How does a small helical protein grip a surface where greasy side chains lie among charged ones? It has to cover the first kind without stranding the second, which need water or a polar partner. That is the problem posed by this site on a bacterial pyrroline-5-carboxylate reductase, where a helix, strands and a loop meet. The structures and binding outcomes here are all computed, and none has been tested in the laboratory.

The target sequence: MNNLDFHIVGLGNLGSAFLKGLTNLDNNLTFHLYEKEPKVIESIKDEFNFDVKNEIDVIESGILLLCIKPKDLNKFLDTNKDKISKDVLICTVLAGVETAYISQFVGNKIIRLMPNLSIKNNNGFIPYTKTYQEDYLSFLKLLSGLGSITEYDEELFHIITAIYGSGPAWYLELSSRIVESATKLGLSKSESNKIINELLKSLPSLVGGDEFSNIVEKIKSPKGTTEAGINSLNSDSFDKIVFNAINAATERSIQISKEINNE

The starting binder, 80 residues long: GKLSSSELNYYARQAQKALFELLDKRGLDSDSDLKYLAKYLYDYLKEKGFSDEDAKRILELLAERFGLRQFAEYVKELVQ

A model of the two together, with the target as the first chain:
């Protein structure tokens, strides 16, 4: 693979995670980094020893990764669109910003990603959608080095945001409530946290290869403690509680997208 | 018989690994190489003992997962 110019605009948490994940790979990339915040620039120079500029140069070829906040997108594109060659592939990770909205400013081919910070350790899952028909296998191979990649229709991104993007919060909120319950029942908060952290470390060994409901059935025993707890959850309409949470998150994602794309 | 859904997913992941290794080892990294890659992977799966139908299904799932629309077209041309 020949050298590929990889431009990153915005080096906050996600942009720096991309940079970290990509530099962990054996790659032929030439990085061009753009950031306005002085503390972030200093941090990047210290960790990676790369130059960082305050404004983009003319971008003639390669990949342009947009990791700026949605509120800054309009100004960035209005100011800089004439600096961006039509041959540049625009890669966006902007929450709620649809590819069609970006297409109002530029005619470039666009790939939209929904990564999380786990890409910095090359262990992510990256849903994506694209506006073009070309496969660009070498670029997809590069992305697959950051994690598992899968294409979805763009309209599914709201649901994926709710279950994957916010997914860690659902599990950690439940864990917090279990710790609180154990504490109320007489186990110290410190020991409850310790136990739940150890439990969470063991969960990956239990999943994969079967449906979640079947795994739960294997853990249950007739008239056992697990069955009693699950019966209590069902009696309190746990399925409805979970659906309402996922639906609320999905609807909020839709609303955010409307607010952004109507400005 | 026909491969199960879980078997198809497993073999599509193995085919994806083979595809990316092939790109690295042979210096094939352009969309113009897609026809060659599709034929090579199809022949590879046939050599491993998969039927025409199962080899096609594995490559179609690979193409679907990664949005490989031109690759999918070449897979269709190779099989029928």
């Amino acid at each position: 693979m020949n050298n590929l110019d990889f431009h990153i605009v915005g080096l906050g948490n996600l942009g720096s995670a991309f940079l970290k994940g990509l530099t962990n790979l054996d790659n032929n990339l030439t990085f061009h980094l753009y950031e306005k915040e002085p503390k972030v620039i200093e941090s990047i120079k210290d960790e990676f020893n790369f130059d960082v500029k305050n404004e983009i140069d003319v971008i003639e070829s390669g990949i342009l990764l947009l990791c700026i906040k949605p509120k800054d997108l309009n100004k960035f594109l209005d100011t800089n669109k004439d600096k961006i060659s039509k041959d540049v592939l625009i890669c966006t990770v902007l929450a709620g910003v649809e590819t069609a909205y970006i297409s109002q400013f530029v005619g470039n081919k666009i790939i939209r990603l929904m990564p999380n910070l786990s890409i910095k350790n090359n262990n992510g899952f990256i849903p994506y959608t694209k506006t073009y028909q070309e496969d660009y296998l070498s670029f997809l191979k590069l992305l697959s080095g950051l994690g598992s990649i899968t294409e979805y229709d763009e309209e599914l991104f709201h649901i994926i945001t709710a279950i994957y993007g916010s997914g860690p919060a659902w599990y950690l909120e439940l864990s917090s409530r279990i710790v609180e319950s154990a504490t109320k029942l007489g186990l110290s908060k410190s020991e409850s946290n310790k136990i739940i952290n150890e439990l969470l470390k063991s969960l990956p060994s239990l999943v994969g290869g079967d449906e979640f409901s079947n795994i739960v059935e294997k853990i249950k025993s007739p008239k056992g403690t697990t069955e009693a707890g699950i019966n209590s959850l069902n009696s309190d309409s746990f399925d409805k509680i979970v659906f309402n949470a996922i639906n609320a998150a999905t609807e909020r994602s839709i609303q955010i997208s409307k607010e952004i794309n109507n400005e | 018989g026909k491969l199960s859904s879980s078997e198809l997913n497993y073999y599509a992941r193995q085919a994806q690994k083979a595809l990316f290794e092939l790109l690295d080892k042979r210096g094939l990294d352009s969309d113009s190489d897609l026809k060659y890659l599709a034929k090579y992977l199809y022949d590879y799966l046939k050599e491993k003992g998969f039927s025409d139908e199962d080899a096609k299904r594995i490559l179609e799932l690979l193409a679907e997962r990664f949005g490989l629309r031109q690759f999918a077209e070449y897979v269709k041309e190779l099989v029928q």

Each design is made from the best so far, the incumbent, and compared with it.

What happens on changing the binder's glutamine 16 to serine? The design ranks lower. Gln16, in the first helix, only grazes the target's Ser144, and with serine the complex cannot be modelled reliably. So faint a contact hardly explains the loss. The starting binder stays.

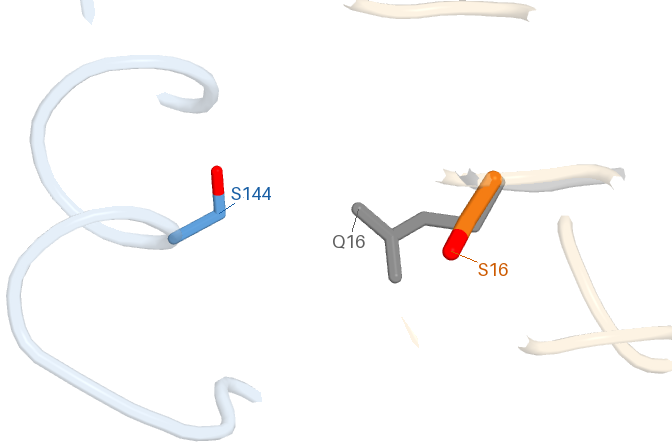
Glutamine 16 to serine near the target's Ser144, with the old side chain gray, the new one orange and target residues blue. Each close-up shows one of several predicted models, with close polar atoms joined by dashes; the text follows the consensus of the predictions, so the two can differ.

What about phenylalanine 20 to tyrosine, one turn along? The predicted effect is negative. The binder's Phe20 rests against the target's Lys141 and Ser144, while the tyrosine version finds no dependable placement. The added hydroxyl may lack room or a partner, and phenylalanine is kept.

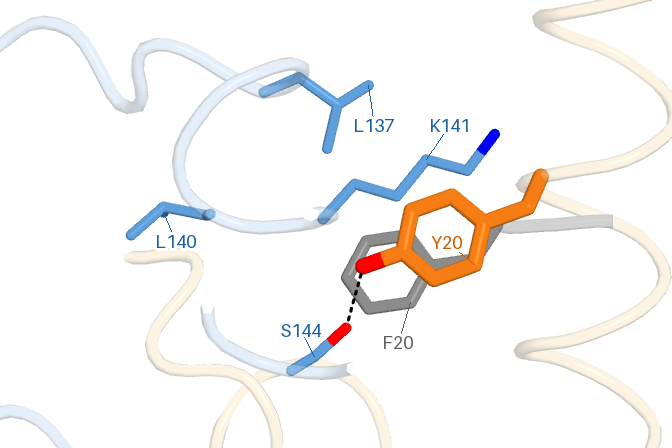
Phenylalanine 20 to tyrosine beside the target's Leu137, Leu140, Lys141 and Ser144.

How does phenylalanine 66 to leucine fare in the binder's third helix? It ranks far higher and becomes the incumbent. Both residues lie against the target's Ile149 and hydrogen-bond to Tyr128 through their backbone. Elsewhere, binder Leu19 now meets target Leu137 and binder Gln70 meets target Glu134, although binder Gly67 loses its bond to Glu151. The smaller side chain may let the whole binder settle more snugly.

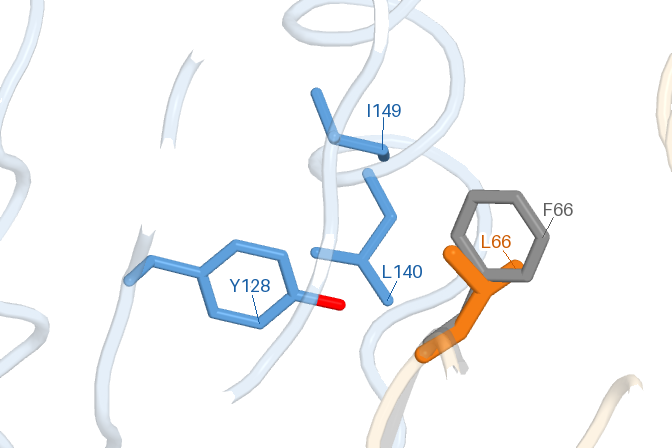
Phenylalanine 66 to leucine with the target's Tyr128, Leu140 and Ile149.

What comes of combining leucine 19 to methionine, leucine 23 to valine, leucine 34 to isoleucine and aspartate 54 to glutamine? The design outperforms the incumbent in silico, and all four changes carry forward. The binder's Met19, Val23 and Ile34 keep nonpolar contact with the target's Leu137. Val23 gives up target Lys141, Ile34 adds target Asp135, and position 54 remains without a lasting contact. Binder Asp29 also comes to rest on target Tyr136. The fit around Leu137 may be better, but no single change can be credited.

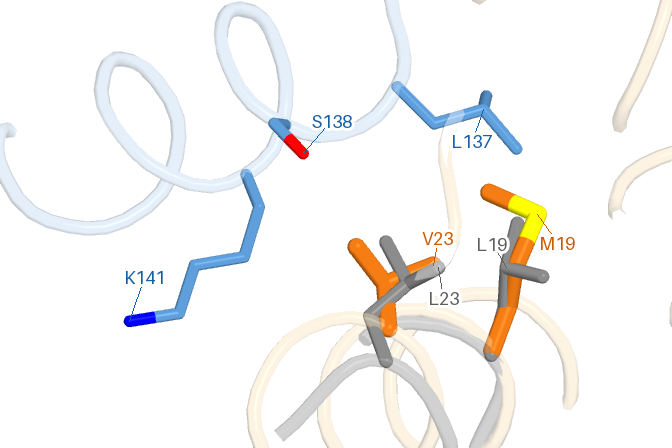
Leucine 23 to valine and leucine 19 to methionine near the target's Leu137, Ser138 and Lys141.

What does aspartate 24 to glutamine do in the first helix? It is predicted to be neutral, so the incumbent stands. The binder's salt bridge to target Lys141 becomes a hydrogen bond, and the side chain still leans on that lysine. The charge pairing seems to add little, as is common where water competes.

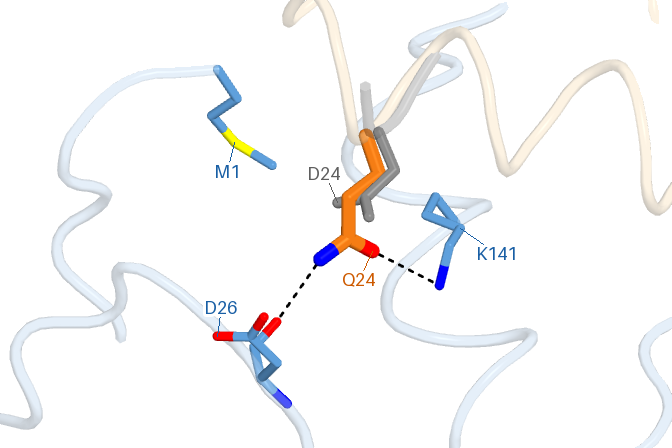
Aspartate 24 to glutamine with the target's Met1, Asp26 and Lys141.

How about aspartate 29 to glutamate, glutamate 64 to glutamine, leucine 66 to isoleucine and phenylalanine 71 to methionine together? This design ranks far worse and is set aside. The binder's Asp29, in a loop, hydrogen-bonds to the target's Ser138 side chain and the backbone of Leu137 and Ser138. Glu29 trades these bonds for a salt bridge with Lys141, lying against Met1 and Ser138. Ile66 keeps the leucine's contacts, Gln64 drops a faint touch on target Glu151, and Met71 loses the backbone bond to target Asp135. Binder Met19 and Leu68 also leave Leu137. The blame cannot be divided from this design alone.

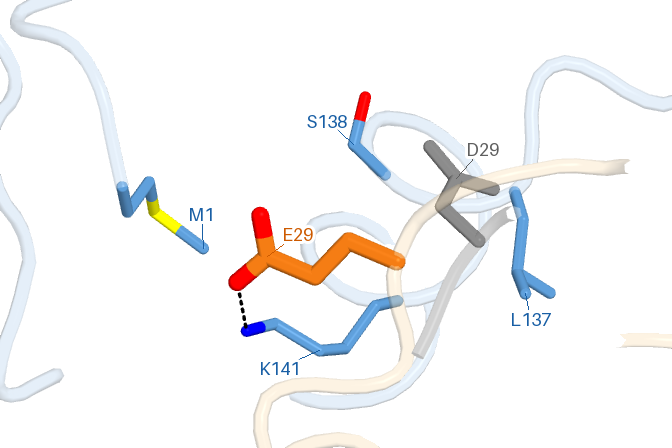
Aspartate 29 to glutamate near the target's Met1, Leu137, Ser138 and Lys141, with the old binder laid onto the new pose.

What follows from isoleucine 34 to asparagine, glycine 67 to asparagine, leucine 68 to lysine and arginine 69 to tyrosine? The predicted effect is strongly negative, and none is adopted. In the incumbent, Ile34 and Leu68 cover the target's Asp135 and Leu137, Gly67 bonds through its backbone to target Lys130, and Arg69 pairs with target Glu151. The variant has no trustworthy pose. Polar groups facing Leu137 are a plausible cause, though the changes are not separated.

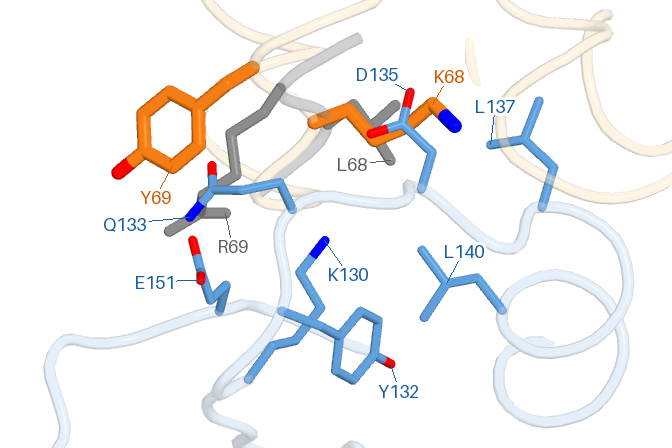
Arginine 69 to tyrosine and leucine 68 to lysine, laid onto the earlier pose, near target residues including Lys130, Asp135, Leu137 and Glu151.

What does aspartate 29 to glutamine do alone? It ranks far lower, and aspartate stays. The binder's Gln29 merely brushes the target's Asn2 and Ser138, losing the hydrogen bonds and the contact with Tyr136. A short carboxylate is well suited to accepting bonds from backbone amides at the start of a helix, and the longer, neutral group apparently cannot substitute.

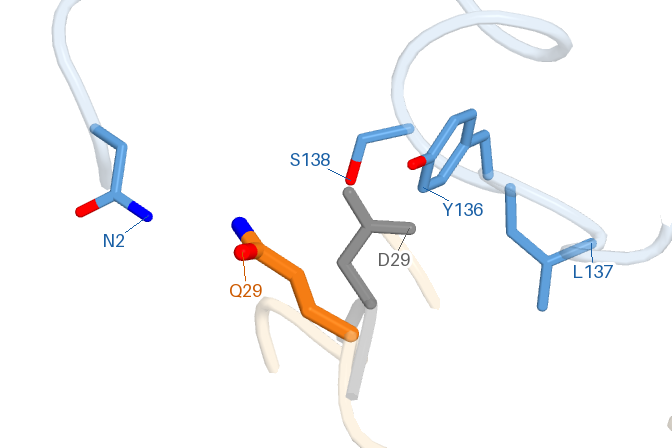
Aspartate 29 to glutamine beside the target's Asn2, Tyr136, Leu137 and Ser138.

What is the effect of phenylalanine 20 to asparagine? It is predicted to be highly deleterious and is not kept. The binder's ring by now spans the target's Leu140, Lys141, Ser144 and Ile149. Asparagine hydrogen-bonds to Ser144 and still meets Lys141, but abandons both hydrophobic residues, while binder Met19 loses Leu137. Taken with tyrosine, this suggests the spot favors a wholly nonpolar side chain.

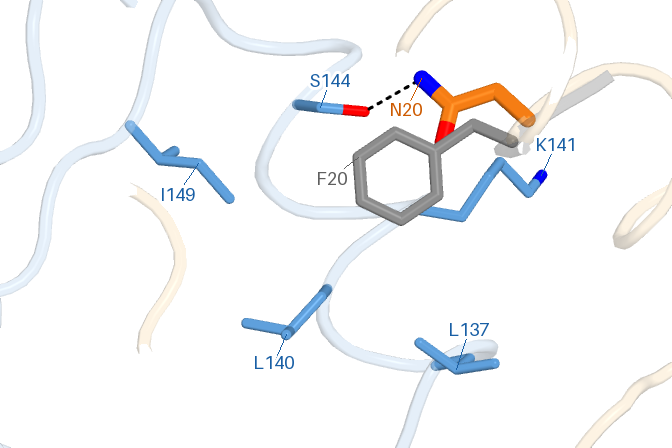
Asparagine replacing phenylalanine 20 among the target's Leu137, Leu140, Lys141, Ser144 and Ile149.

And aspartate 29 to glutamate by itself? The design underperforms by a wide margin in silico, leaving the incumbent in place. The binder's Glu29 still bonds to target Ser138 but loses Tyr136 and the Leu137 backbone, and Met19 again parts from Leu137. Since the charge is unchanged, the extra length is the likely problem, which fits glutamine too.

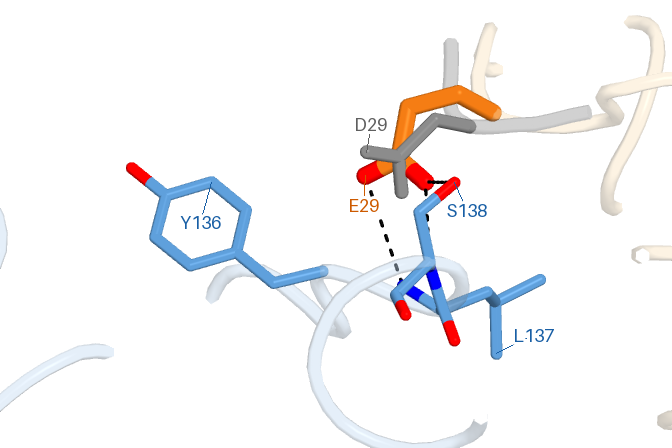
Aspartate 29 to glutamate with the target's Tyr136, Leu137 and Ser138.

How does arginine 65 to tyrosine compare, in the third helix? It ranks much worse, so arginine remains. The backbone bond to target Glu151 survives, and the ring adds contact with Thr150. Binder Arg13 and Gly67 gain hydrogen bonds to the same strand, while Gln70 loses target Glu134. These mostly added contacts do not explain the drop.

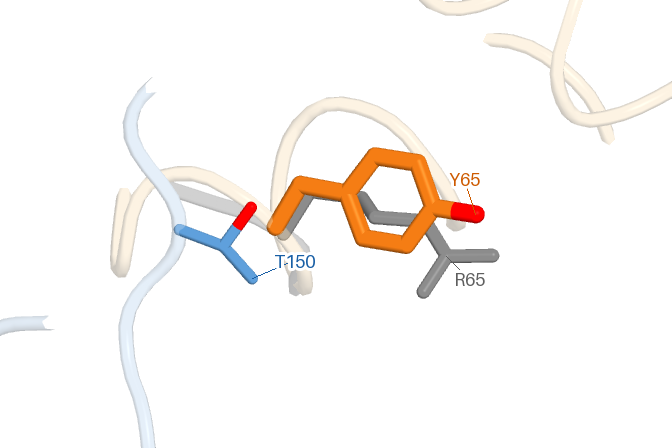
Arginine 65 to tyrosine next to the target's Thr150.

What about glutamine 16 to histidine? The predicted effect is large and negative, and glutamine is retained. Gln16 skims the target's Ser144 and Ile149, histidine only Ser144. Binder Gly67 regains target Glu151, but Met19 and Gln70 lose target Leu137 and Glu134. With serine also ranking lower, glutamine may help seat the helix, although its own contacts show little.

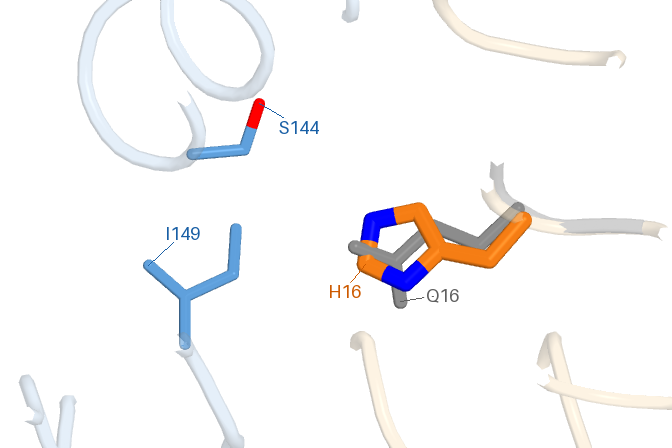
Glutamine 16 to histidine near the target's Ser144 and Ile149.

What happens with leucine 68 to phenylalanine, in the loop after the third helix? It ranks far below the incumbent and is dropped. The binder's Leu68 nestles against the target's Asp135 and Leu137, whereas the variant yields no credible arrangement. Both side chains are hydrophobic, so the ring's size or shape is probably at fault.

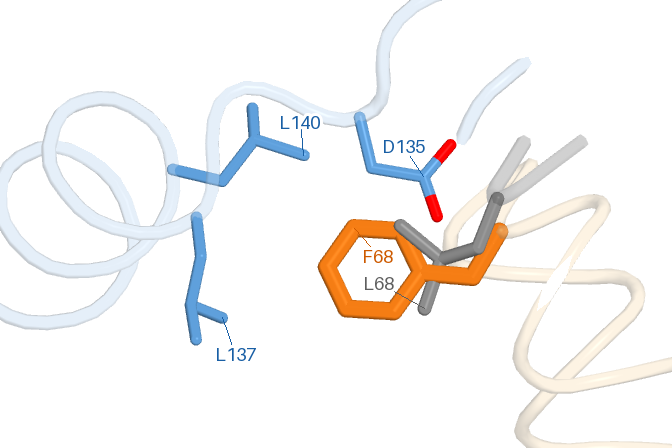
Leucine 68 to phenylalanine with the target's Asp135, Leu137 and Leu140.

How does aspartate 24 to glycine fare? It is predicted to be beneficial and gives a new incumbent. The salt bridge disappears and Gly24 hardly reaches the target's Lys141, but the binder's neighboring Val23 now lies against that lysine. As glutamine was neutral, the gain probably comes from clearing space more than from removing charge.

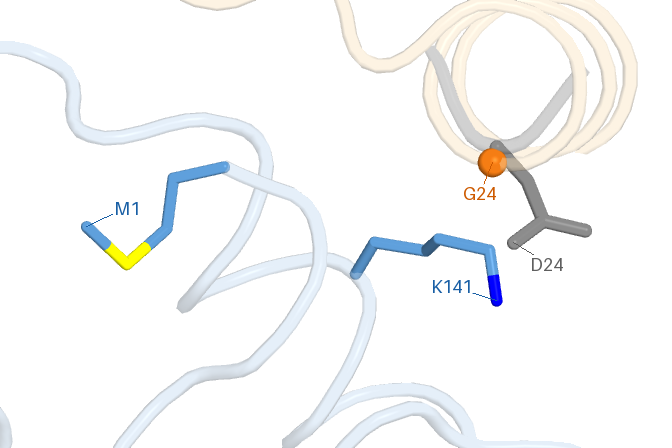
Aspartate 24 to glycine near the target's Met1 and Lys141.

What does arginine 69 to phenylalanine do in the fourth helix? The ranking is essentially unchanged, and arginine stays. Phenylalanine forfeits the salt bridge to target Glu151 but also removes a positive charge from beside target Lys130, and the two effects may cancel. Contact with target Gln133 and the backbone bond to Asp135 persist.

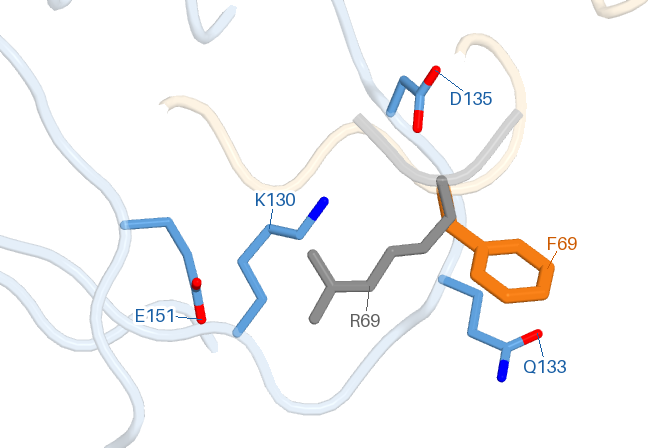
Arginine 69 to phenylalanine among the target's Lys130, Gln133, Asp135 and Glu151.

And phenylalanine 71 to arginine, in the same helix? The design underperforms heavily in silico and is not adopted. The binder's Phe71 engages target Asp135 through its backbone, yet with arginine no convincing complex emerges. The ring may support the binder's fold and so position that backbone, which would also fit the bond's loss in the design containing methionine.

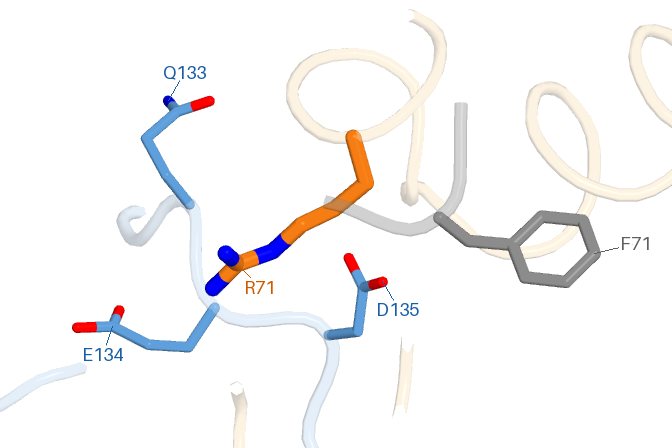
Phenylalanine 71 to arginine, laid onto the earlier pose, near the target's Gln133, Glu134 and Asp135.

Which design ends up best? It is the one carrying Met19, Val23, Gly24, Ile34, Gln54 and Leu66, which ranks far above the start and has a confidently predicted interface.

Its sequence: GKLSSSELNYYARQAQKAMFELVGKRGLDSDSDIKYLAKYLYDYLKEKGFSDEQAKRILELLAERLGLRQFAEYVKELVQ

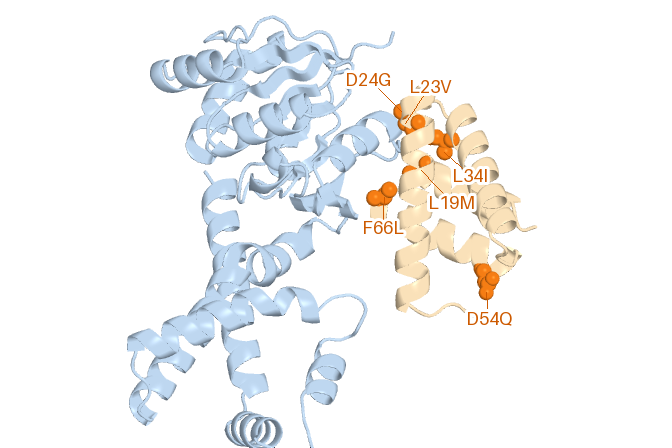
The final complex, with the target pale blue, the binder pale orange and side chains that differ from the start as orange spheres.

What, then, does this target want? The predictions favor aliphatic side chains at binder positions 19, 23, 34 and 68 around the target's Leu137, phenylalanine at 20 across Leu140 and Ile149, and leucine at 66 against Ile149. They favor a short aspartate at 29, bonding to the target's Leu137 backbone and Ser138, and glycine at 24. The binder's backbone supplies much of the remaining polar contact, reaching target Glu151, Tyr128 and Lys130 from positions 65 to 67 and Asp135 from 69 to 71.

The salt bridges from binder positions 24 and 69 appear dispensable, while Gln16, Arg65 and Phe71 are preferred over the replacements tried. The predictions argue against polar groups at 20, a longer side chain at 29 and aromatic rings at 66 or 68.